Q: What is the target?

A: It is a thioredoxin from Halobacteriales, a member of a family of small redox proteins.

Q: Where is the site, and what are the sequences?

A: The site spans a strand, neighboring helices and nearby loops. All structures and binding outcomes here are model predictions, not measurements.

Target: MTVPELEELVEAEPAVLAEFYSRSCPACDAQEPILGGVAREYEGVVAMVDPGEDFSALSEYGIRSTPSFVRFEEGEPAGTLADGVVGADRLLEFARTGAN

Starting minibinder: QRKRISAGFRARRKNSSDGGPLVVDSIERDKNGEVVLTFIDDDGKREPVRLEEFEPEDQARIERIAAIL

Folding the sequences together gives this model.
């Protein structure tokens, strides 16, 4: 999805885990199946966001690498996680609590 | 049609004997404006599913997200 779509999504859903990814990103490719497993267990919405040409979104969320994760609660960003490929258990805990 | 959301979340079909939720893979609108859903089942297989097949609470969630489109 795009960044404007993410901004609408976080207003519509109480809990969102957003992955910011890029197209030429081997770590993002490795993350994808792990993220699928997270989506089966996570109570909120998992969003895959391609920031594309929207560099203002990268600055706004402090994103310097891909994949990066931002958790949203009640429409507000509530934490960022960037550590290469992140395992399912760590990502679920981050999505639920902000612990990383 | 170019409007779609790549979003993963749990949704339960009515009368599913498997008991497990499906993971929505994408939501889009066709040329008639109708919501088209793709799910990943327990076998990792992607398939289209009609909105009406889901529990009412999940239908409402899907509709809210589809309204972004």
């Amino acid at each position: 999805m795009t960044v404007p779509e993410l901004e609408e999504l976080v207003e519509a859903e109480p809990a969102v885990l957003a992955e910011f990814y890029s197209r030429s990103c081997p770590a993002c490719d490795a993350q994808e199946p792990i993220l699928g497993g997270v989506a089966r267990e996570y109570e909120g919405v998992v969003a895959m966001v391609d920031p594309g040409e929207d560099f203002s979104a990268l600055s706004e969320y402090g994103i310097r690498s891909t994949p990066s994760f931002v958790r949203f609660e009640e429409g507000e960003p509530a934490g960022t996680l960037a550590d290469g490929v992140v395992g399912a258990d760590r990502l679920l805990e981050f999505a639920r609590t902000g612990a990383n | 049609q170019r409007k779609r959301i790549s979003a993963g979340f749990r949704a339960r079909r009515k009368n599913s004997s498997d008991g497990g939720p499906l993971v929505v893979d994408s939501i889009e609108r066709d040329k008639n404006g109708e919501v088209v859903l793709t799910f990943i089942d327990d076998d990792g297989k992607r398939e289209p599913v009609r909105l009406e097949e889901f529990e009412p609470e999940d239908q409402a969630r899907i509709e809210r997200i589809a309204a972004i489109l």

The binder's first strand pairs with the target's strand, with binder Ser6 and Gly8 making backbone hydrogen bonds to target Met48 and Val46. The binder's helix lies against target Glu5, Glu8, Leu9 and Glu13. This design is the first template, replaced whenever a mutant outperforms it.

Q: What does replacing binder Arg10 with Met do?

A: It is predicted to impair binding. Arg10, on the first strand, rests against target Arg40, and the mutant cannot be placed reliably. Methionine is long too, so the loss of the polar tip may be what matters.

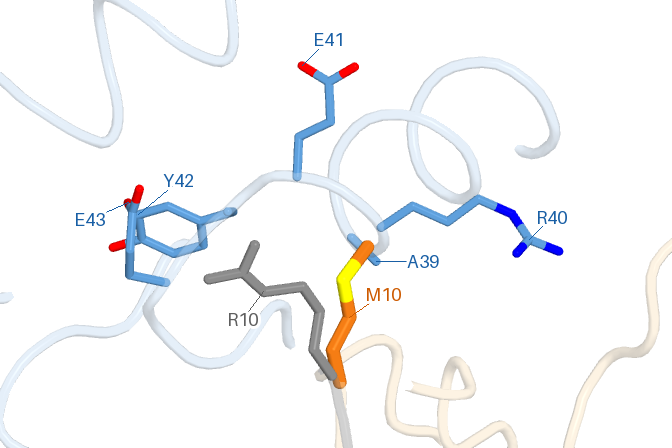
Arg10 to Met, overlaid on the template's pose near target Arg40 and Tyr42, with the old side chain gray, the new orange and the target blue. Throughout, dashed lines are the polar contacts of just the one model drawn; the discussion ignores those that don't recur across predictions.

Q: And binder Asp41 to Ser with Ile65 to Lys?

A: Computed binding goes down sharply. In the template, the third strand's Asp41 hydrogen-bonds through its backbone to target Arg40, and helical Ile65 touches target Leu9 and Glu13. The mutant's pose is uncertain. A charge beside Leu9 may be costly, but the replacements cannot be separated.

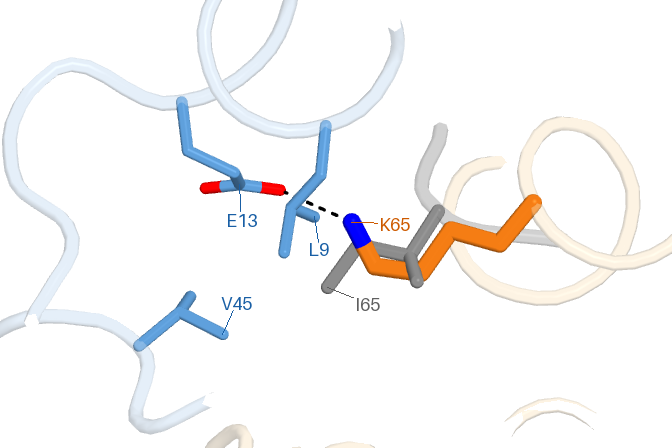
Ile65 to Lys near target Leu9, Glu13 and Val45.

Q: What about binder Arg61 to Val?

A: Predicted affinity falls steeply. Arg61 reaches from the helix to form a salt bridge with target Glu13. Valine has neither the length nor the charge, which probably explains why no dependable pose emerges.

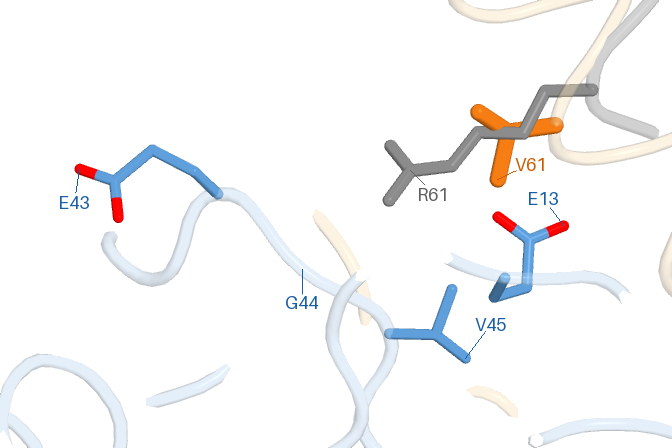
Arg61 to Val near target Glu13 and Glu43.

Q: Suppose binder Phe9 goes to Asn and Arg61 to Glu?

A: That mutant is far less likely to bind, by the model, and its placement is unclear. It gives up the first strand's aromatic contact with target Val45 and puts an acid where it could repel target Glu13. Either might contribute.

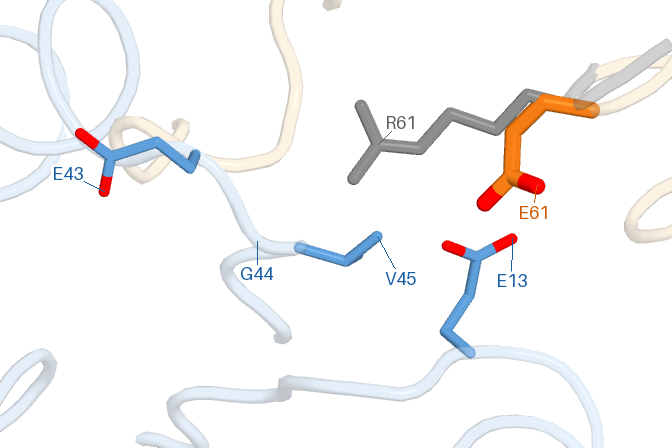
Arg61 to Glu, overlaid on the template's pose near target Glu13 and Glu43.

Q: How do binder Arg4 to Leu and Arg61 to Lys fare?

A: The pair is computed to be unfavorable. Arg4, on the first strand, only grazes target Glu5. Lysine keeps the charge at 61 but may reach target Glu13 less well. With paired replacements and no reliable pose, the cause stays open.

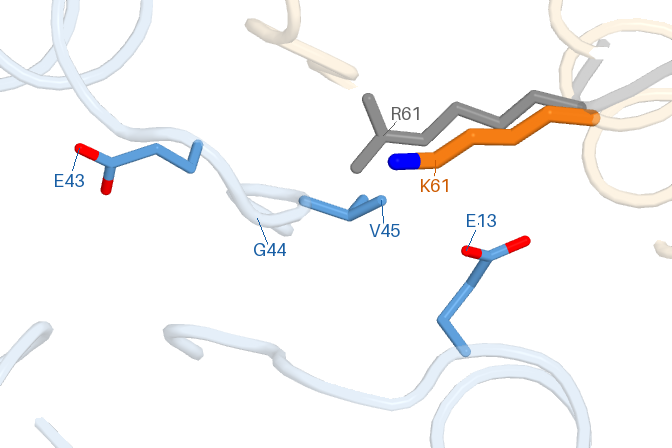
Arg61 to Lys near target Glu13 and Glu43.

Q: What of binder Asp41 to Val with Ile68 to Val?

A: Computed binding goes down. Ile68, near the helix's end, nestles against target Glu5, Glu8 and Leu9, and valine offers less surface. Losing Asp41's charge near target Arg40 could also matter, though the pose is too doubtful to tell.

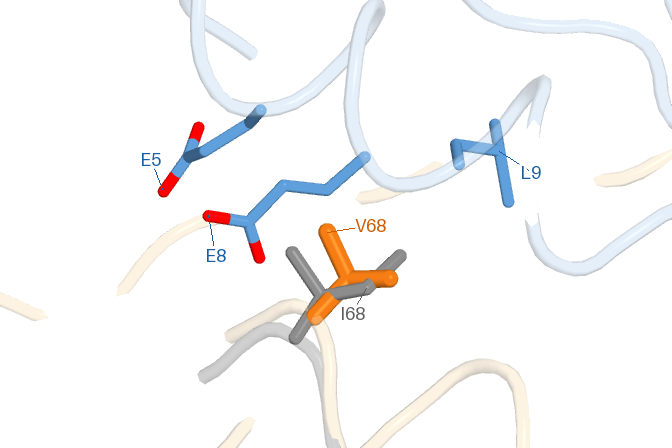
Ile68 to Val near target Glu5, Glu8 and Leu9.

Q: And binder Phe9 to Glu with Ile68 to Arg?

A: These are predicted to impair binding severely. Both put charges where nonpolar side chains met the target, at Val45 and Leu9 respectively. That mismatch may be why the model finds no convincing arrangement.

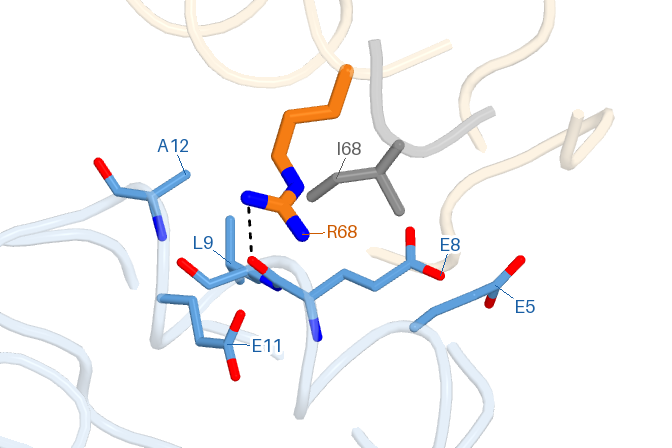
Ile68 to Arg near target Glu5, Glu8 and Leu9.

Q: What happens with binder Ala7 to Pro and Ile68 to Leu?

A: Predicted affinity falls greatly, and the pose is unresolved. Ala7 only brushes target Met1, Val45 and Val46, but it sits in the pairing strand, which proline could distort. Leucine's different branching may also fit poorly against target Leu9.

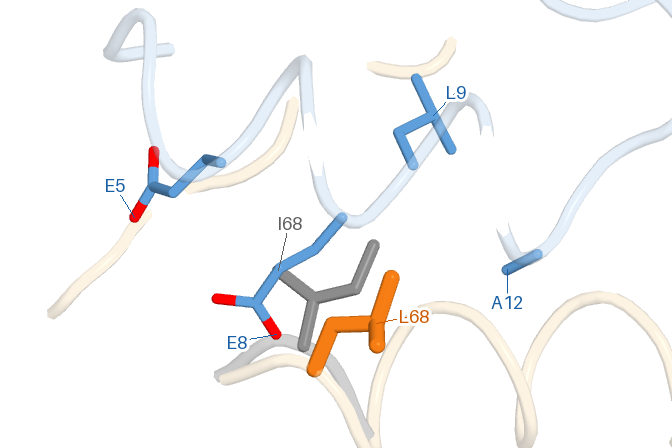
Ile68 to Leu, overlaid on the template's pose near target Glu5, Glu8 and Leu9.

Q: What about binder Arg64 to Met?

A: The mutant is less likely to bind, by the model, and cannot be positioned with confidence. Helical Arg64 also forms a salt bridge with target Glu13, which neutral methionine cannot do. The starting design remains the template.

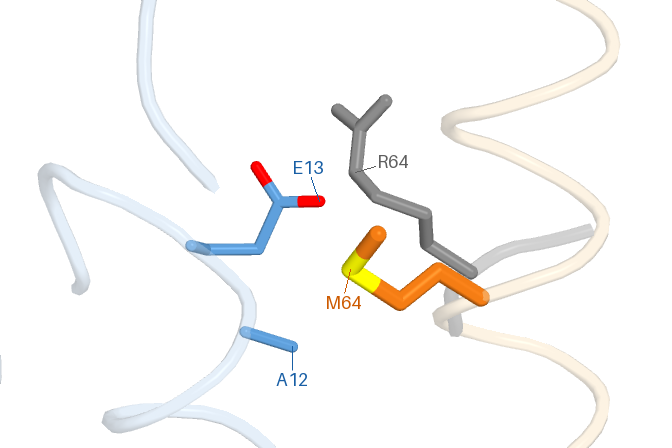
Arg64 to Met near target Ala12 and Glu13.

Q: What do binder Ser6 to Thr and Gly8 to Tyr do?

A: They are predicted to improve binding, and this mutant becomes the template. Both keep their backbone hydrogen bonds. Thr6 adds contact with target Met1, while Tyr8 spreads over target Leu35, Gly36, Ala39, Val46 and Met48. The ring plausibly covers a nonpolar patch that glycine left bare, though neither replacement is tested alone. Binder Arg4 also gains a salt bridge with target Glu32.

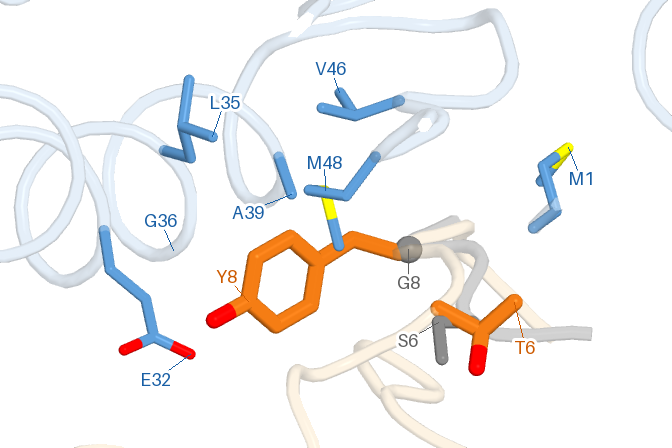
Gly8 to Tyr and Ser6 to Thr near target Met1, Leu35, Ala39, Val46 and Met48.

Q: And binder Phe9 to Tyr?

A: Computed binding is essentially unchanged, so the template keeps Phe9. Either ring lies against target Val45, suggesting the hydroxyl adds little. Binder Asp42 gains a salt bridge with target Arg40, while Tyr8 loses touch with target Leu35.

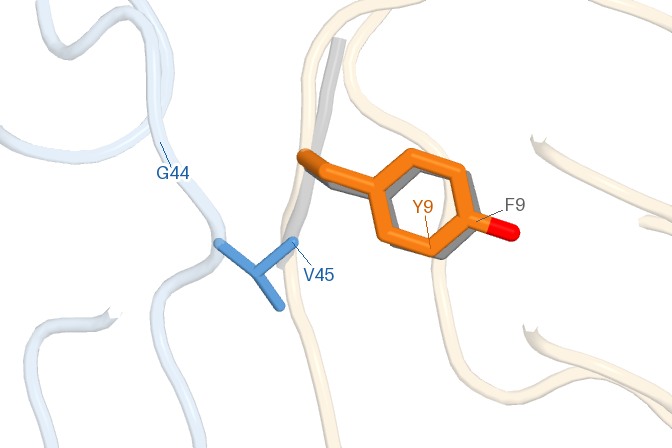
Phe9 to Tyr near target Gly44 and Val45.

Q: How does binder Ile40 to Leu fare?

A: Predicted affinity rises, and Leu40 joins the template. On the third strand, isoleucine scarcely reaches target Arg40, whereas leucine settles against target Gly36, perhaps because it branches farther out. Binder Arg10 gains a hydrogen bond to target Tyr42's backbone, and Asp42 pairs with target Arg40. The salt bridges from binder Arg4 and Arg64 are lost, so the explanation is not simple.

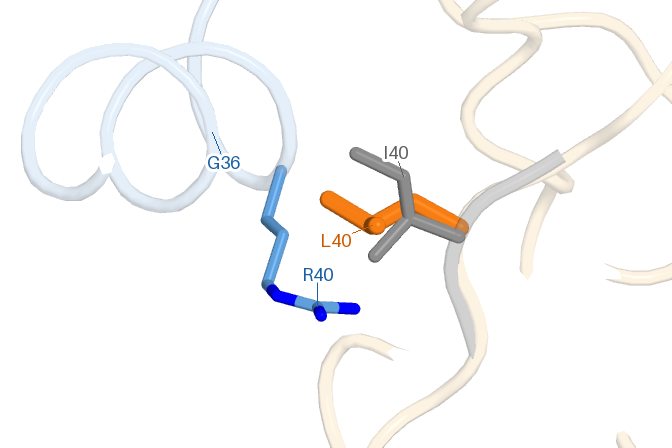
Ile40 to Leu near target Gly36 and Arg40.

Q: What about binder Val23 to Ile with Ile68 to Val?

A: The combination is computed to be strongly unfavorable. Position 23, on the second strand, still touches target Ala39 and Arg40, and position 68 keeps its partners. Binder Arg64 regains its salt bridge, but Arg10 loses its hydrogen bond to target Arg40's backbone and Leu40 leaves target Gly36.

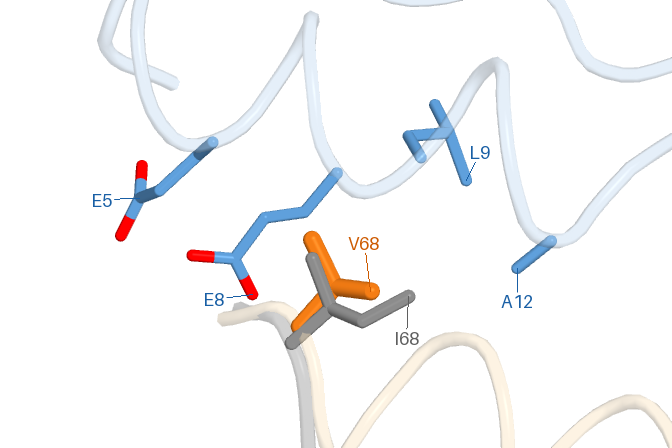
Ile68 to Val near target Glu5, Glu8 and Leu9.

Q: And binder Ile68 to Val alone?

A: Computed binding goes down, so Ile68 stays. Valine still meets target Glu5, Glu8 and Leu9, presumably less snugly, and Leu40 again leaves target Gly36. The paired mutant's larger drop suggests that Ile23 adds a penalty, possibly through crowding.

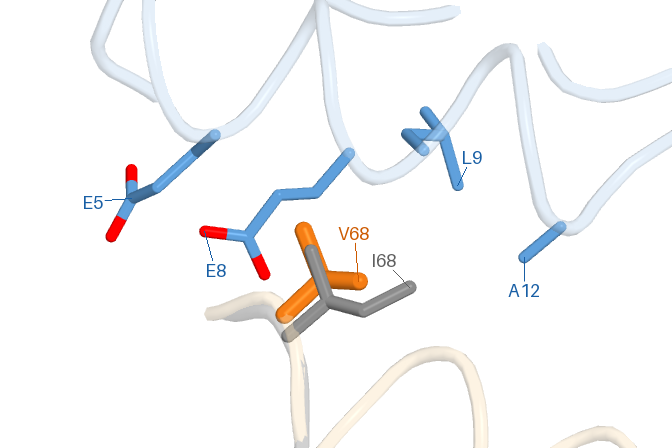
Ile68 to Val near target Glu5, Leu9 and Ala12.

Q: What comes of binder Ala7 to Val and Arg10 to Gln?

A: This mutant is more likely to bind, by the model, and becomes the template. Val7 turns a glancing contact with target Val45 into a firm one. Gln10 keeps arginine's hydrogen bonds to the backbone of target Arg40 and Tyr42 and adds Ala39. Its amide can donate such bonds, unlike methionine's side chain, although the credit cannot be divided between the replacements. Binder Leu40's contact and Asp42's salt bridge disappear.

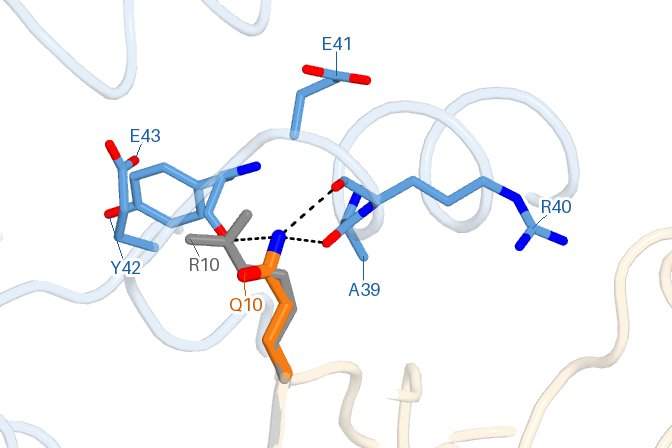
Arg10 to Gln near target Ala39, Arg40 and Tyr42.

Q: And binder Leu69 to Ile?

A: It is computed to be favorable and is kept. This terminal residue trades leucine's contact with target Met1 for a faint one with target Glu5, which does not explain the gain.

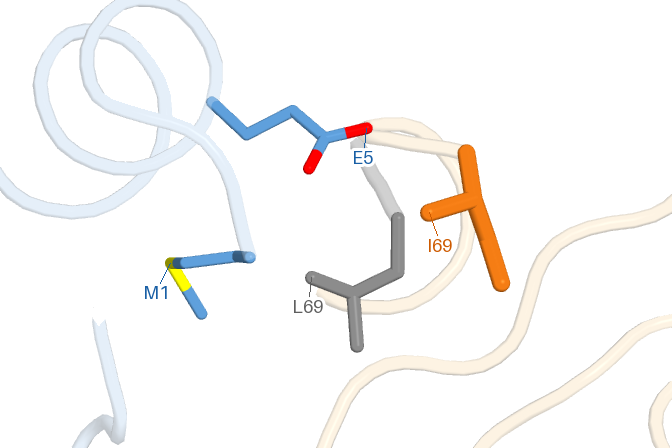
Leu69 to Ile near target Met1 and Glu5.

Q: Which design comes out best?

A: The latest template, carrying Thr6, Val7, Tyr8, Gln10, Leu40 and Ile69. Its predicted binding is far better than the start's, and its interface is modelled with confidence.

Final minibinder: QRKRITVYFQARRKNSSDGGPLVVDSIERDKNGEVVLTFLDDDGKREPVRLEEFEPEDQARIERIAAII

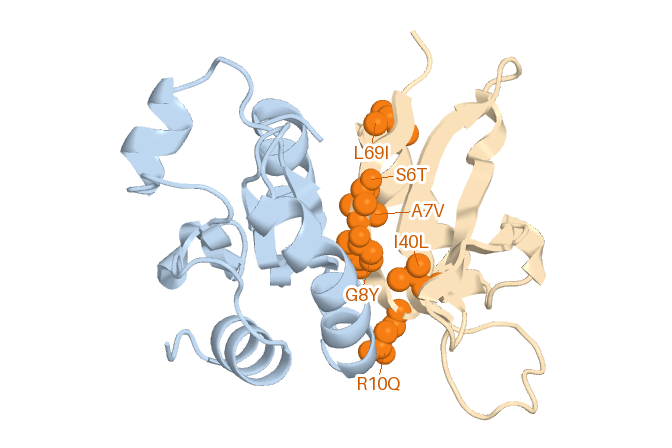
The final complex, with the target pale blue, the binder pale orange and the changed side chains as orange spheres.

Q: What does this target want from a binder?

A: The predictions favor a strand paired through binder positions 6 and 8 with target Met48 and Val46. Along it, they favor Thr6, an aromatic at 8 over the patch around target Leu35 and Ala39, and Val7 and an aromatic at 9 against target Val45. Position 10 suits a hydrogen-bond donor facing the backbone around target Arg40. Nearby, compact Val23 and Leu40 are preferred. On the helix, the predictions favor arginines at 61 and 64 near target Glu13, with Arg61 the more persistent partner, and isoleucines at 65 and 68 against target Leu9.

They disfavor methionine at 10 or 64 and valine at 61 or 68. On the weaker evidence of paired replacements, also avoid proline in the pairing strand, extra bulk at 23, an acid at 61 and charges at 9, 65 or 68.